Mutations in a minibinder against antitoxin HigA1

The target was HigA1, the antitoxin of a bacterial toxin-antitoxin pair, and the sequence used may represent only one domain. The site comprised its N-terminal end and the helical stretches that follow, where hydrophobic side chains lie among charged ones.

Target sequence: MATLKELMAKQSPDSQQRIAAKAAEIRQSVALNLLREELQMSQTEMAAAMGVKQPTIAKMEQADNDPRLSTLKRYIAALGGELSINVTLPTGKKVSFNL

Starting binder sequence: SPVIERALRELAALVDKFLVLVQVLLEVRDRGDREGIRETEERIDYTFKEVVELYREVRDRILREVEDPREREASLTAARMLLRGAQKALARVQ

Structure prediction before any mutation:
């Protein structure tokens, strides 16, 4: 059975880059879906809380979306949460700040 | 707890591997690579079983070792979200 490393090695360099980028987008999109669902909010309820239409929420939660930080902040605020950023520098130093 | 944080990072790394596999499957399907499809589907099935098994081990360790109720619930939520992320990704290709 082929390993992930072996399967990736069979892909062209362009495909490898596209795969990595899309996997990262899926990870982000899946996380937003899960946060909303964990708080038991429908996309329609989320849209109402943000003052947008339901298709806007559906688009935000799609794998290929790359929302601006301000949009993500509004999304998290509508869930009743607060968005922060954690940065780990090459020295190992950790910096945290709220948006 | 540093031990639980490491366990959650291990689960997260395995889920990340699984998401890459799902994306490989979409690529090989898009170009009609029948051997690539077969190989990738086999690895996906195996790796998803690994995700479920590791999730259970992490969940059980949290329940056993984390005494603070708020930390315990946060850790269980993190583990559950990781498993559900893999499940949703799997559903996209079934």
């Amino acid at each position: 059975m082929a390993t992930l490393k072996e399967l990736m090695a069979k892909q062209s360099p362009d495909s490898q880059q596209r795969i990595a980028a899309k996997a990262a987008e899926i990870r982000q999109s899946v996380a937003l879906n899960l946060l909303r669902e964990e708080l038991q909010m429908s996309q329609t309820e989320m849209a109402a809380a943000m003052g947008v239409k339901q298709p806007t929420i559906a688009k935000m939660e799609q794998a290929d979306n790359d929302p601006r930080l301000s949009t993500l902040k509004r999304y998290i605020a509508a869930l009743g949460g607060e968005l922060s950023i954690n940065v780990t520098l090459p020295t190992g130093k950790k910096v945290s700040f709220n948006l | 707890s540093p031990v639980i944080e490491r366990a959650l990072r291990e689960l997260a790394a395995l889920v990340d591997k699984f998401l890459v596999l799902v994306q490989v499957l979409l690529e090989v399907r898009d170009r009609g690579d029948r051997e690539g499809i077969r190989e990738t589907e086999e690895r996906i099935d195996y790796t998803f079983k690994e995700v479920v098994e590791l999730y259970r081990e992490v969940r059980d360790r949290i329940l056993r070792e984390v005494e603070d109720p708020r930390e315990r619930e946060a850790s269980l939520t993190a583990a559950r979200m990781l498993l559900r992320g893999a499940q949703k990704a799997l559903a996209r290709v079934q």

The 94-residue binder met the target with three helices. All structures, and the effect of every mutation on binding, were computed predictions rather than measurements. Each candidate was made from the current lead, the best design up to that point, and compared with it. Below, target residues are always labelled as such, and all others belong to the binder.

1. The first candidate combined K17->E and L19->F in helix 1, where K17 lay against target L4, and L19 against target I26 and R27. The predicted verdict was an improved binder, and it became the current lead. Both new side chains kept the same partners, so the contacts did not explain the gain, and this comparison could not assign it to either mutation.

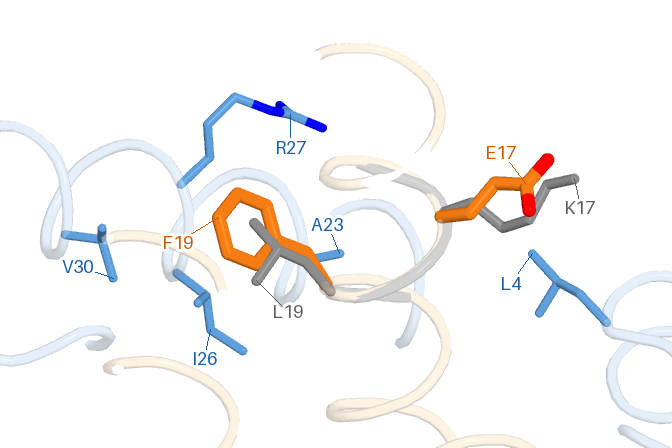
K17->E and L19->F near target L4, I26 and R27, with old side chains in gray, new ones in orange and target residues in blue. Here and below, any dashes link polar atoms that lie close in one sampled model; the description keeps to bonds found in a majority of the models.

2. E42->T changed a helix 2 residue that touched target M1. Predicted target engagement was comparable to that of the current lead, and the mutation was not kept. Threonine still reached target M1, suggesting that this contact needed neither the length nor the charge of glutamate.

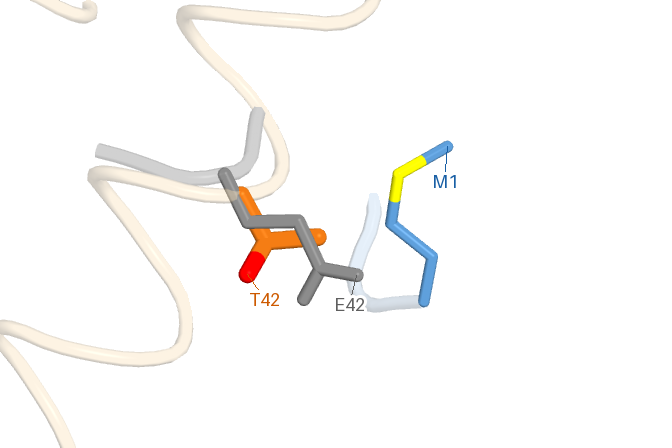
E42->T beside target M1.

3. In helix 2, E39 formed a salt bridge with target K10, and R43 rested on target M1, T3 and L7. When E39->D and R43->L were introduced, predicted binding held steady, and neither was retained. D39 preserved the bridge, L43 touched target M1, T3 and L4, and K88 gained contact with target V30. Leucine plausibly stood in for the aliphatic stem of arginine.

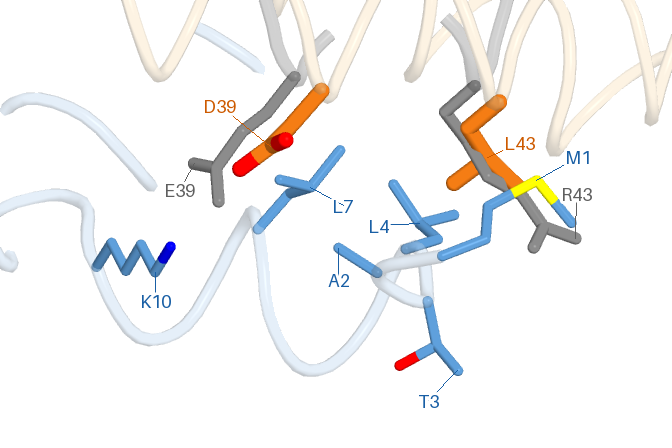
E39->D and R43->L with target M1, T3, L4, L7 and K10.

4. E39->Q removed the charge that paired with target K10. It tended to leave modelled binding alone, so the current lead stayed. Q39 made a hydrogen bond to the same lysine, and V24 picked up target M8. A neutral polar partner appeared sufficient here.

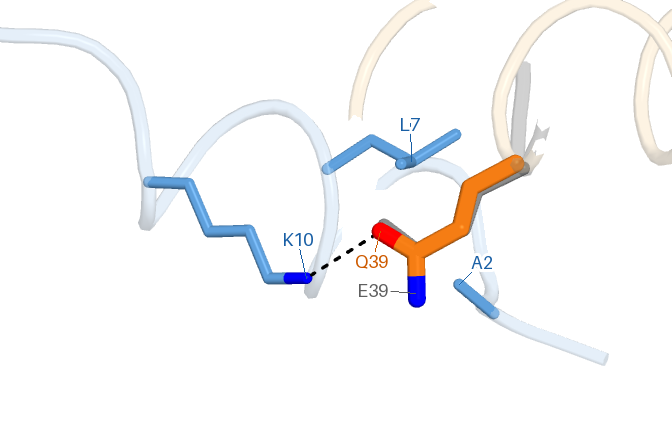
E39->Q with target A2, L7 and K10.

5. Q23->A shortened a helix 1 side chain that lay against target I19 and K22. The computed verdict was a better binder, and the mutation was carried forward. Alanine kept both partners and added target A23. Nearby, V22 reached target I26 and E27 reached target S15, while V20 lost target M8. The small, helix-favoring residue probably let the two helices settle closer together.

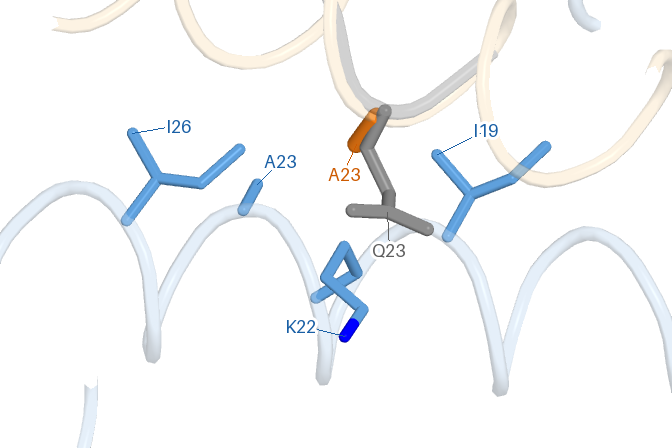
Q23->A facing target I19, K22, A23 and I26.

6. R92->M replaced a helix 3 arginine that was hydrogen-bonded to target S29. It had little effect on predicted engagement and was set aside. Methionine lay against target I26 and A63, while E27 lost its packing against target R18. The new nonpolar contacts may have roughly offset what was given up.

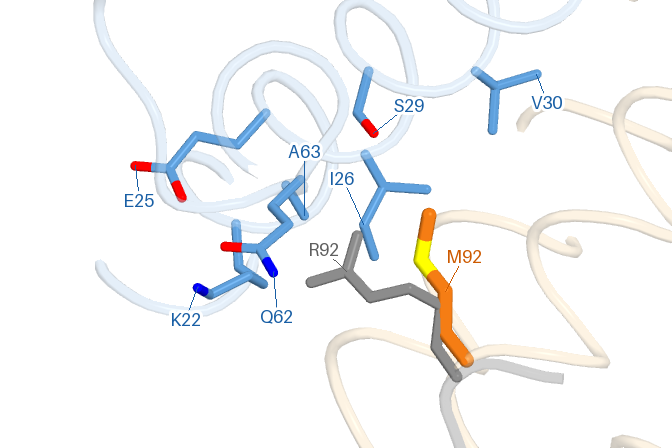
R92->M near target I26, S29 and A63.

7. L26, in helix 1, touched target K22. With L26->I introduced, expected binding stayed about the same, and the current lead was unchanged. Isoleucine met the same lysine, although E27 no longer packed against target R18. The two similarly sized hydrophobic residues seemed interchangeable here.

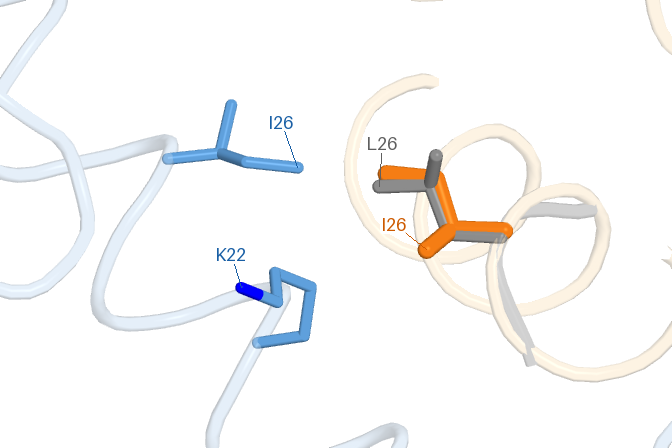
L26->I beside target K22 and I26.

8. Y46->D and K88->Y altered helices 2 and 3. Y46 touched target M1, while K88 lay along target N33 and L34, with a hydrogen bond to the former and a salt bridge to target E37. The pair left predicted binding much as it was and was not adopted. D46 still touched target M1, and Y88 hydrogen-bonded to target S29 and N33 and contacted target V30. Those interactions may have replaced the bridge, though opposing effects of the two mutations could not be excluded.

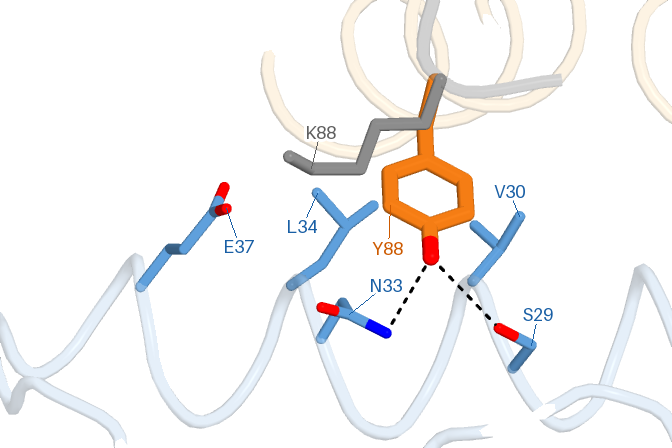
K88->Y among target S29, V30, N33, L34 and E37.

9. This candidate carried L21->Y in helix 1 and R84->H in helix 3. L21 rested on target L4, and R84 formed a salt bridge with target E37. The predicted verdict was an impaired binder, and both were dropped. Y21 touched target L4 and L7 and hydrogen-bonded to the backbone of the former, H84 met target L34, and R31 gained a hydrogen bond to target S15. Either the bulkier ring or the lost bridge could have outweighed these additions.

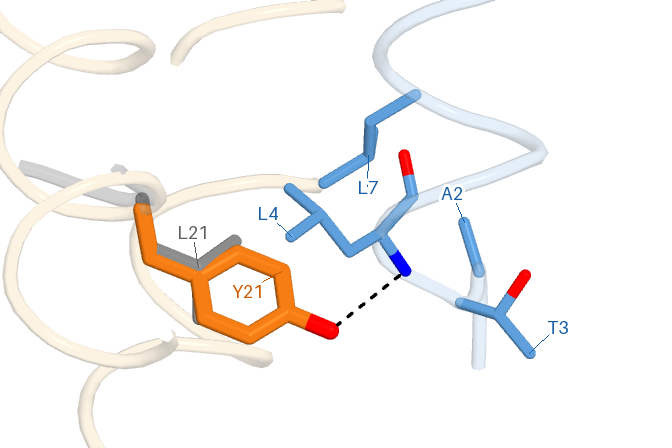
L21->Y near target A2, T3, L4 and L7.

10. E17->N put a neutral amide at a helix 1 position touching target L4. Modelled engagement was similar to that of the current lead, which kept E17. Asparagine maintained the contact, so a negative charge was apparently not required there.

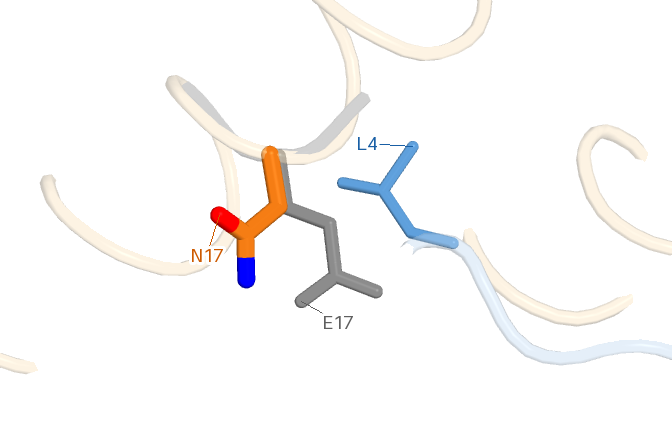
E17->N beside target L4.

11. F19 lay against target I26 and R27. When F19->L restored the original residue, predicted binding tightened, and this became the current lead. Leucine had the same partners, so the contacts offered no explanation, though its shape may have fitted better than a ring. The result hinted that K17->E had supplied the gain in candidate 1, but position 23 had also changed since then.

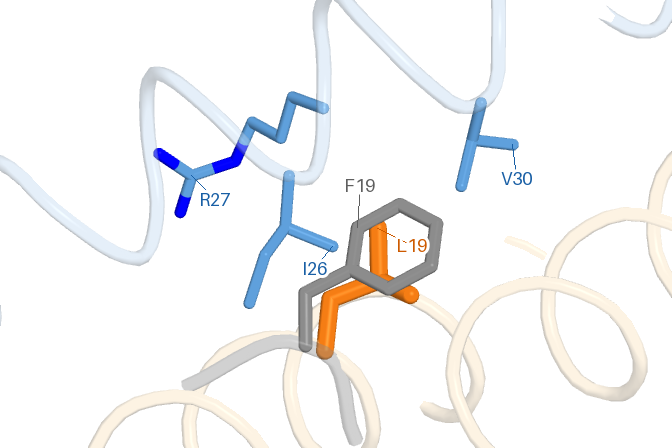
F19->L with target I26, R27 and V30.

12. E27->T replaced a helix 1 glutamate that touched target S15, R18, I19 and K22, hydrogen-bonding to the serine and forming salt bridges with both basic residues. The mutation worsened predicted binding and was discarded. Threonine reached only target I19. In addition, L19 lost target I26 and D30 lost its bridge to target K22, while T40 gained target L7. A short, neutral side chain probably could not span this positively charged patch.

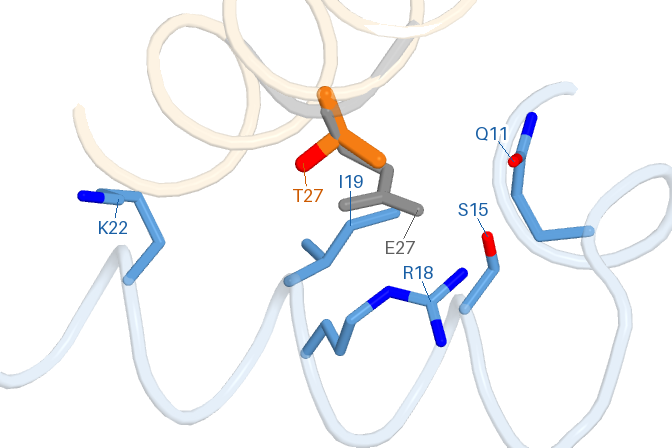
E27->T facing target S15, R18, I19 and K22.

13. V20->L and D30->L both fell in helix 1, where V20 touched target L4 and D30 formed a salt bridge with target K22. The computed verdict was a weaker binder, so neither was kept. L20 still met target L4, but L30 had no stable partner. V22 lost target I26, and E27 lost its packing on target R18 and its bridge to target K22. In helix 3, T77 and M81 gained target E38 and L35 respectively, while R92 approached the like charge of target K22. The binder seemed to have shifted, perhaps because of the extra bulk at position 20, although neither mutation was tested alone.

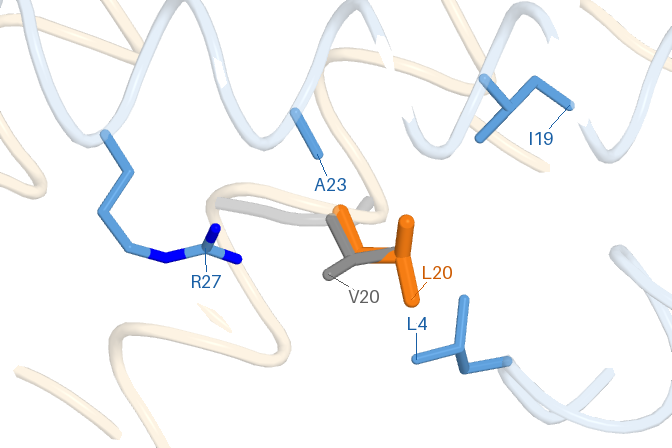
V20->L among target L4, I19, A23 and R27.

14. L21->W and G85->L enlarged two residues: L21 in helix 1, which rested on target L4, and G85 in helix 3, which only grazed target V30 and L34. Predicted engagement was greatly reduced relative to the current lead, and the pair was rejected. W21 touched target T3, L4 and L7, L85 and K88 met target V30, and V24 gained target L7. However, E27 lost packing on target S15, E39 its bridge to target K10, and R43 its contact with target L7. Bulk at either position may have pushed the surfaces out of register.

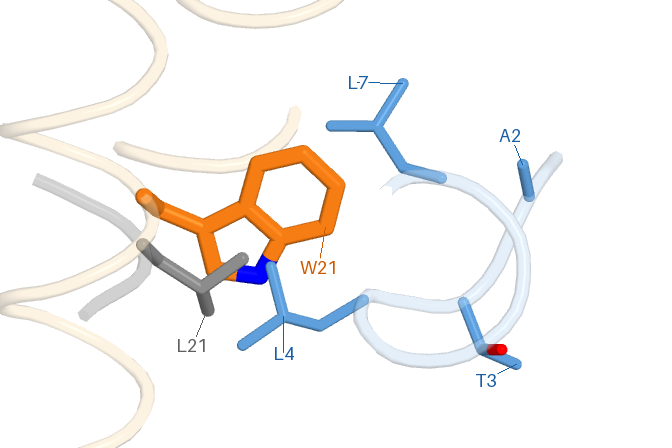
L21->W near target T3, L4 and L7.

15. L19 lay against target I26 and R27, and D30 paired with target K22. With L19->I and D30->F introduced, modelled binding was steady, and the current lead stayed. I19 kept both partners and added target A23, while F30 made no lasting contact. V22 lost target I26, and E27 its bridge to target K22. Both bridges to that lysine thus appeared dispensable, pointing tentatively to V20->L as the liability in candidate 13.

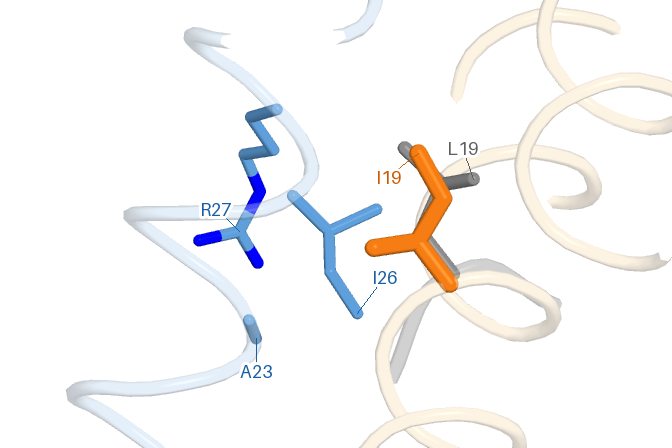
L19->I with target A23, I26 and R27.

16. L19->E and V24->F changed two hydrophobic residues of helix 1, the first touching target I26 and R27 and the second target I19. Together they weakened expected binding and were not carried forward. E19 kept target I26 and formed a salt bridge with target R27, while F24 spread across target L7, M8, Q11 and I19. E27, E42 and R43 lost packing on target S15, M1 and L7 respectively. The new charge, crowding by the ring, or both could have been responsible.

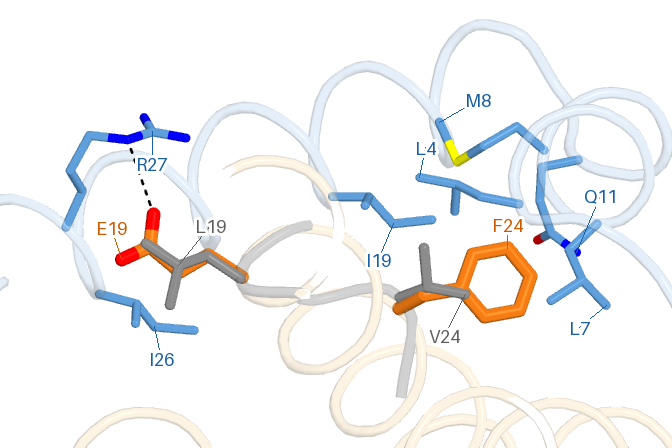
L19->E and V24->F with target L7, M8, Q11, I19, I26 and R27.

17. D16->Y replaced the helix 1 aspartate that formed a salt bridge with target R27. The predicted verdict was a severely impaired binder, and D16 stayed. Tyrosine lay against the arginine without pairing with its charge, and L19 lost target I26. So large a drop from one mutation suggested that the bridge anchored this part of the helix.

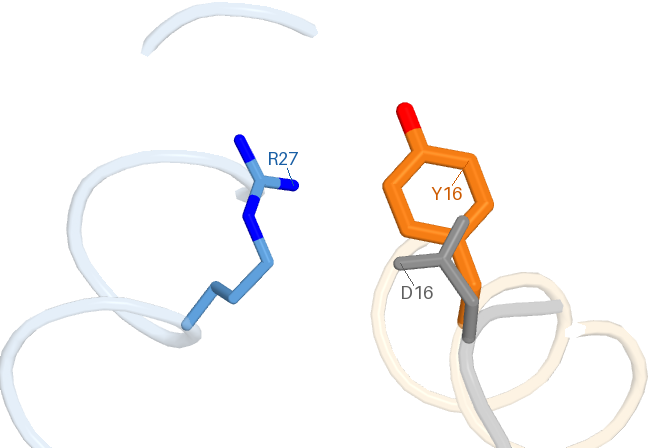
D16->Y beside target R27.

18. L19->P and E27->K changed the leucine lying on target I26 and R27 and the glutamate engaging target S15, R18, I19 and K22. Computed engagement fell below that of the current lead, and both were dropped. P19 touched target A23, I26 and R27, while K27 touched target S15 and I19 and sat near the positive target R18. D16 gained a backbone hydrogen bond to target R27 and V20 gained target M8 and A23, but D30 lost its bridge to target K22 and E42 lost target M1. Charge repulsion and distortion of the helix by proline were both plausible causes.

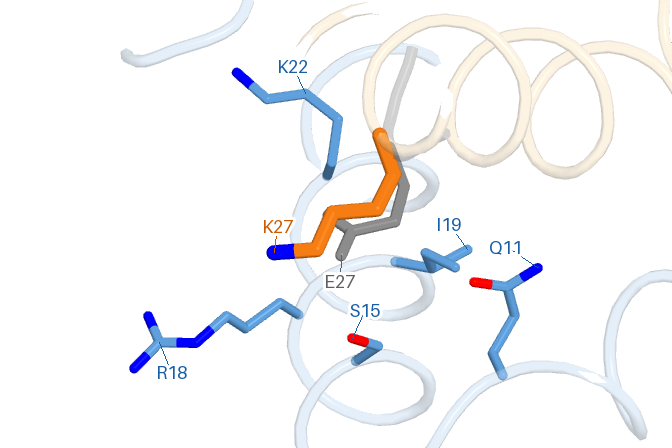
E27->K facing target S15, R18, I19 and K22.

19. L19->E replaced the leucine on target I26 and R27, this time with no accompanying change. Once it was introduced, predicted binding loosened, and leucine was retained. E19 again touched target I26 and bridged to target R27, while K88 lost its packing on target N33 and L34 and its bridge to target E37. The new ion pair probably did not repay the cost of placing a carboxylate against a hydrophobic surface. This mutation could therefore have accounted for candidate 16, leaving the effect of V24->F unresolved.

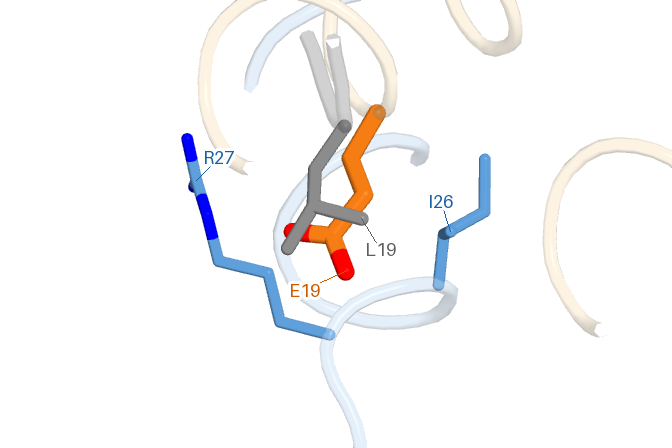
L19->E with target I26 and R27.

The best design overall was candidate 11, which differed from the start only by K17->E and Q23->A. It was predicted to bind far better than the starting design, and its interface was modelled with confidence.

Final binder sequence: SPVIERALRELAALVDEFLVLVAVLLEVRDRGDREGIRETEERIDYTFKEVVELYREVRDRILREVEDPREREASLTAARMLLRGAQKALARVQ

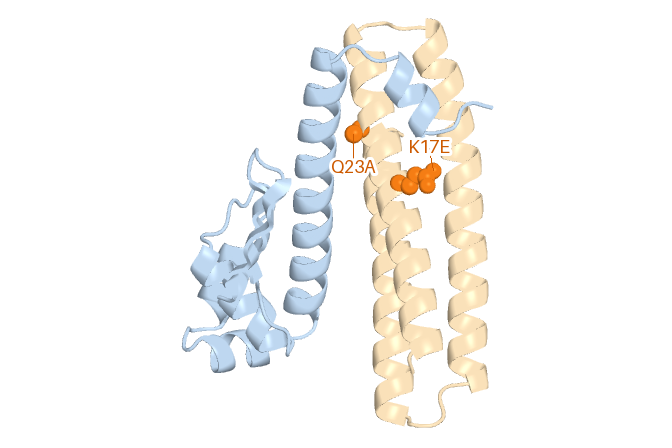
The whole final complex, with the target in pale blue, the binder in pale orange and the side chains from K17->E and Q23->A as orange spheres.

The predictions favored a binder whose first helix fitted closely against the target, with a compact hydrophobic face flanked by acidic residues. D16 paired with target R27 at one end, and E27 reached target S15, R18 and K22 at the other. Between them, position 19 did best with leucine or isoleucine against target I26, and position 23 with alanine in place of glutamine. V20 and L21 covered target L4, and V24 covered target I19. Glutamate and asparagine served about equally at position 17.

Positions 26, 30, 39, 42, 43, 46, 88 and 92 each accepted a substitution with little predicted change, some only as part of a pair. The predictions argued most directly against replacing D16 with an aromatic residue, shortening and neutralizing E27, or putting an acid at position 19. Larger residues at 20, 21, 24 and 85, histidine at 84, proline at 19 and lysine at 27 appeared only in unfavorable pairs, so they remained suspect without being individually implicated. Overall, the predictions favored close fit and well-placed negative charges over extra contacts gained through bulk.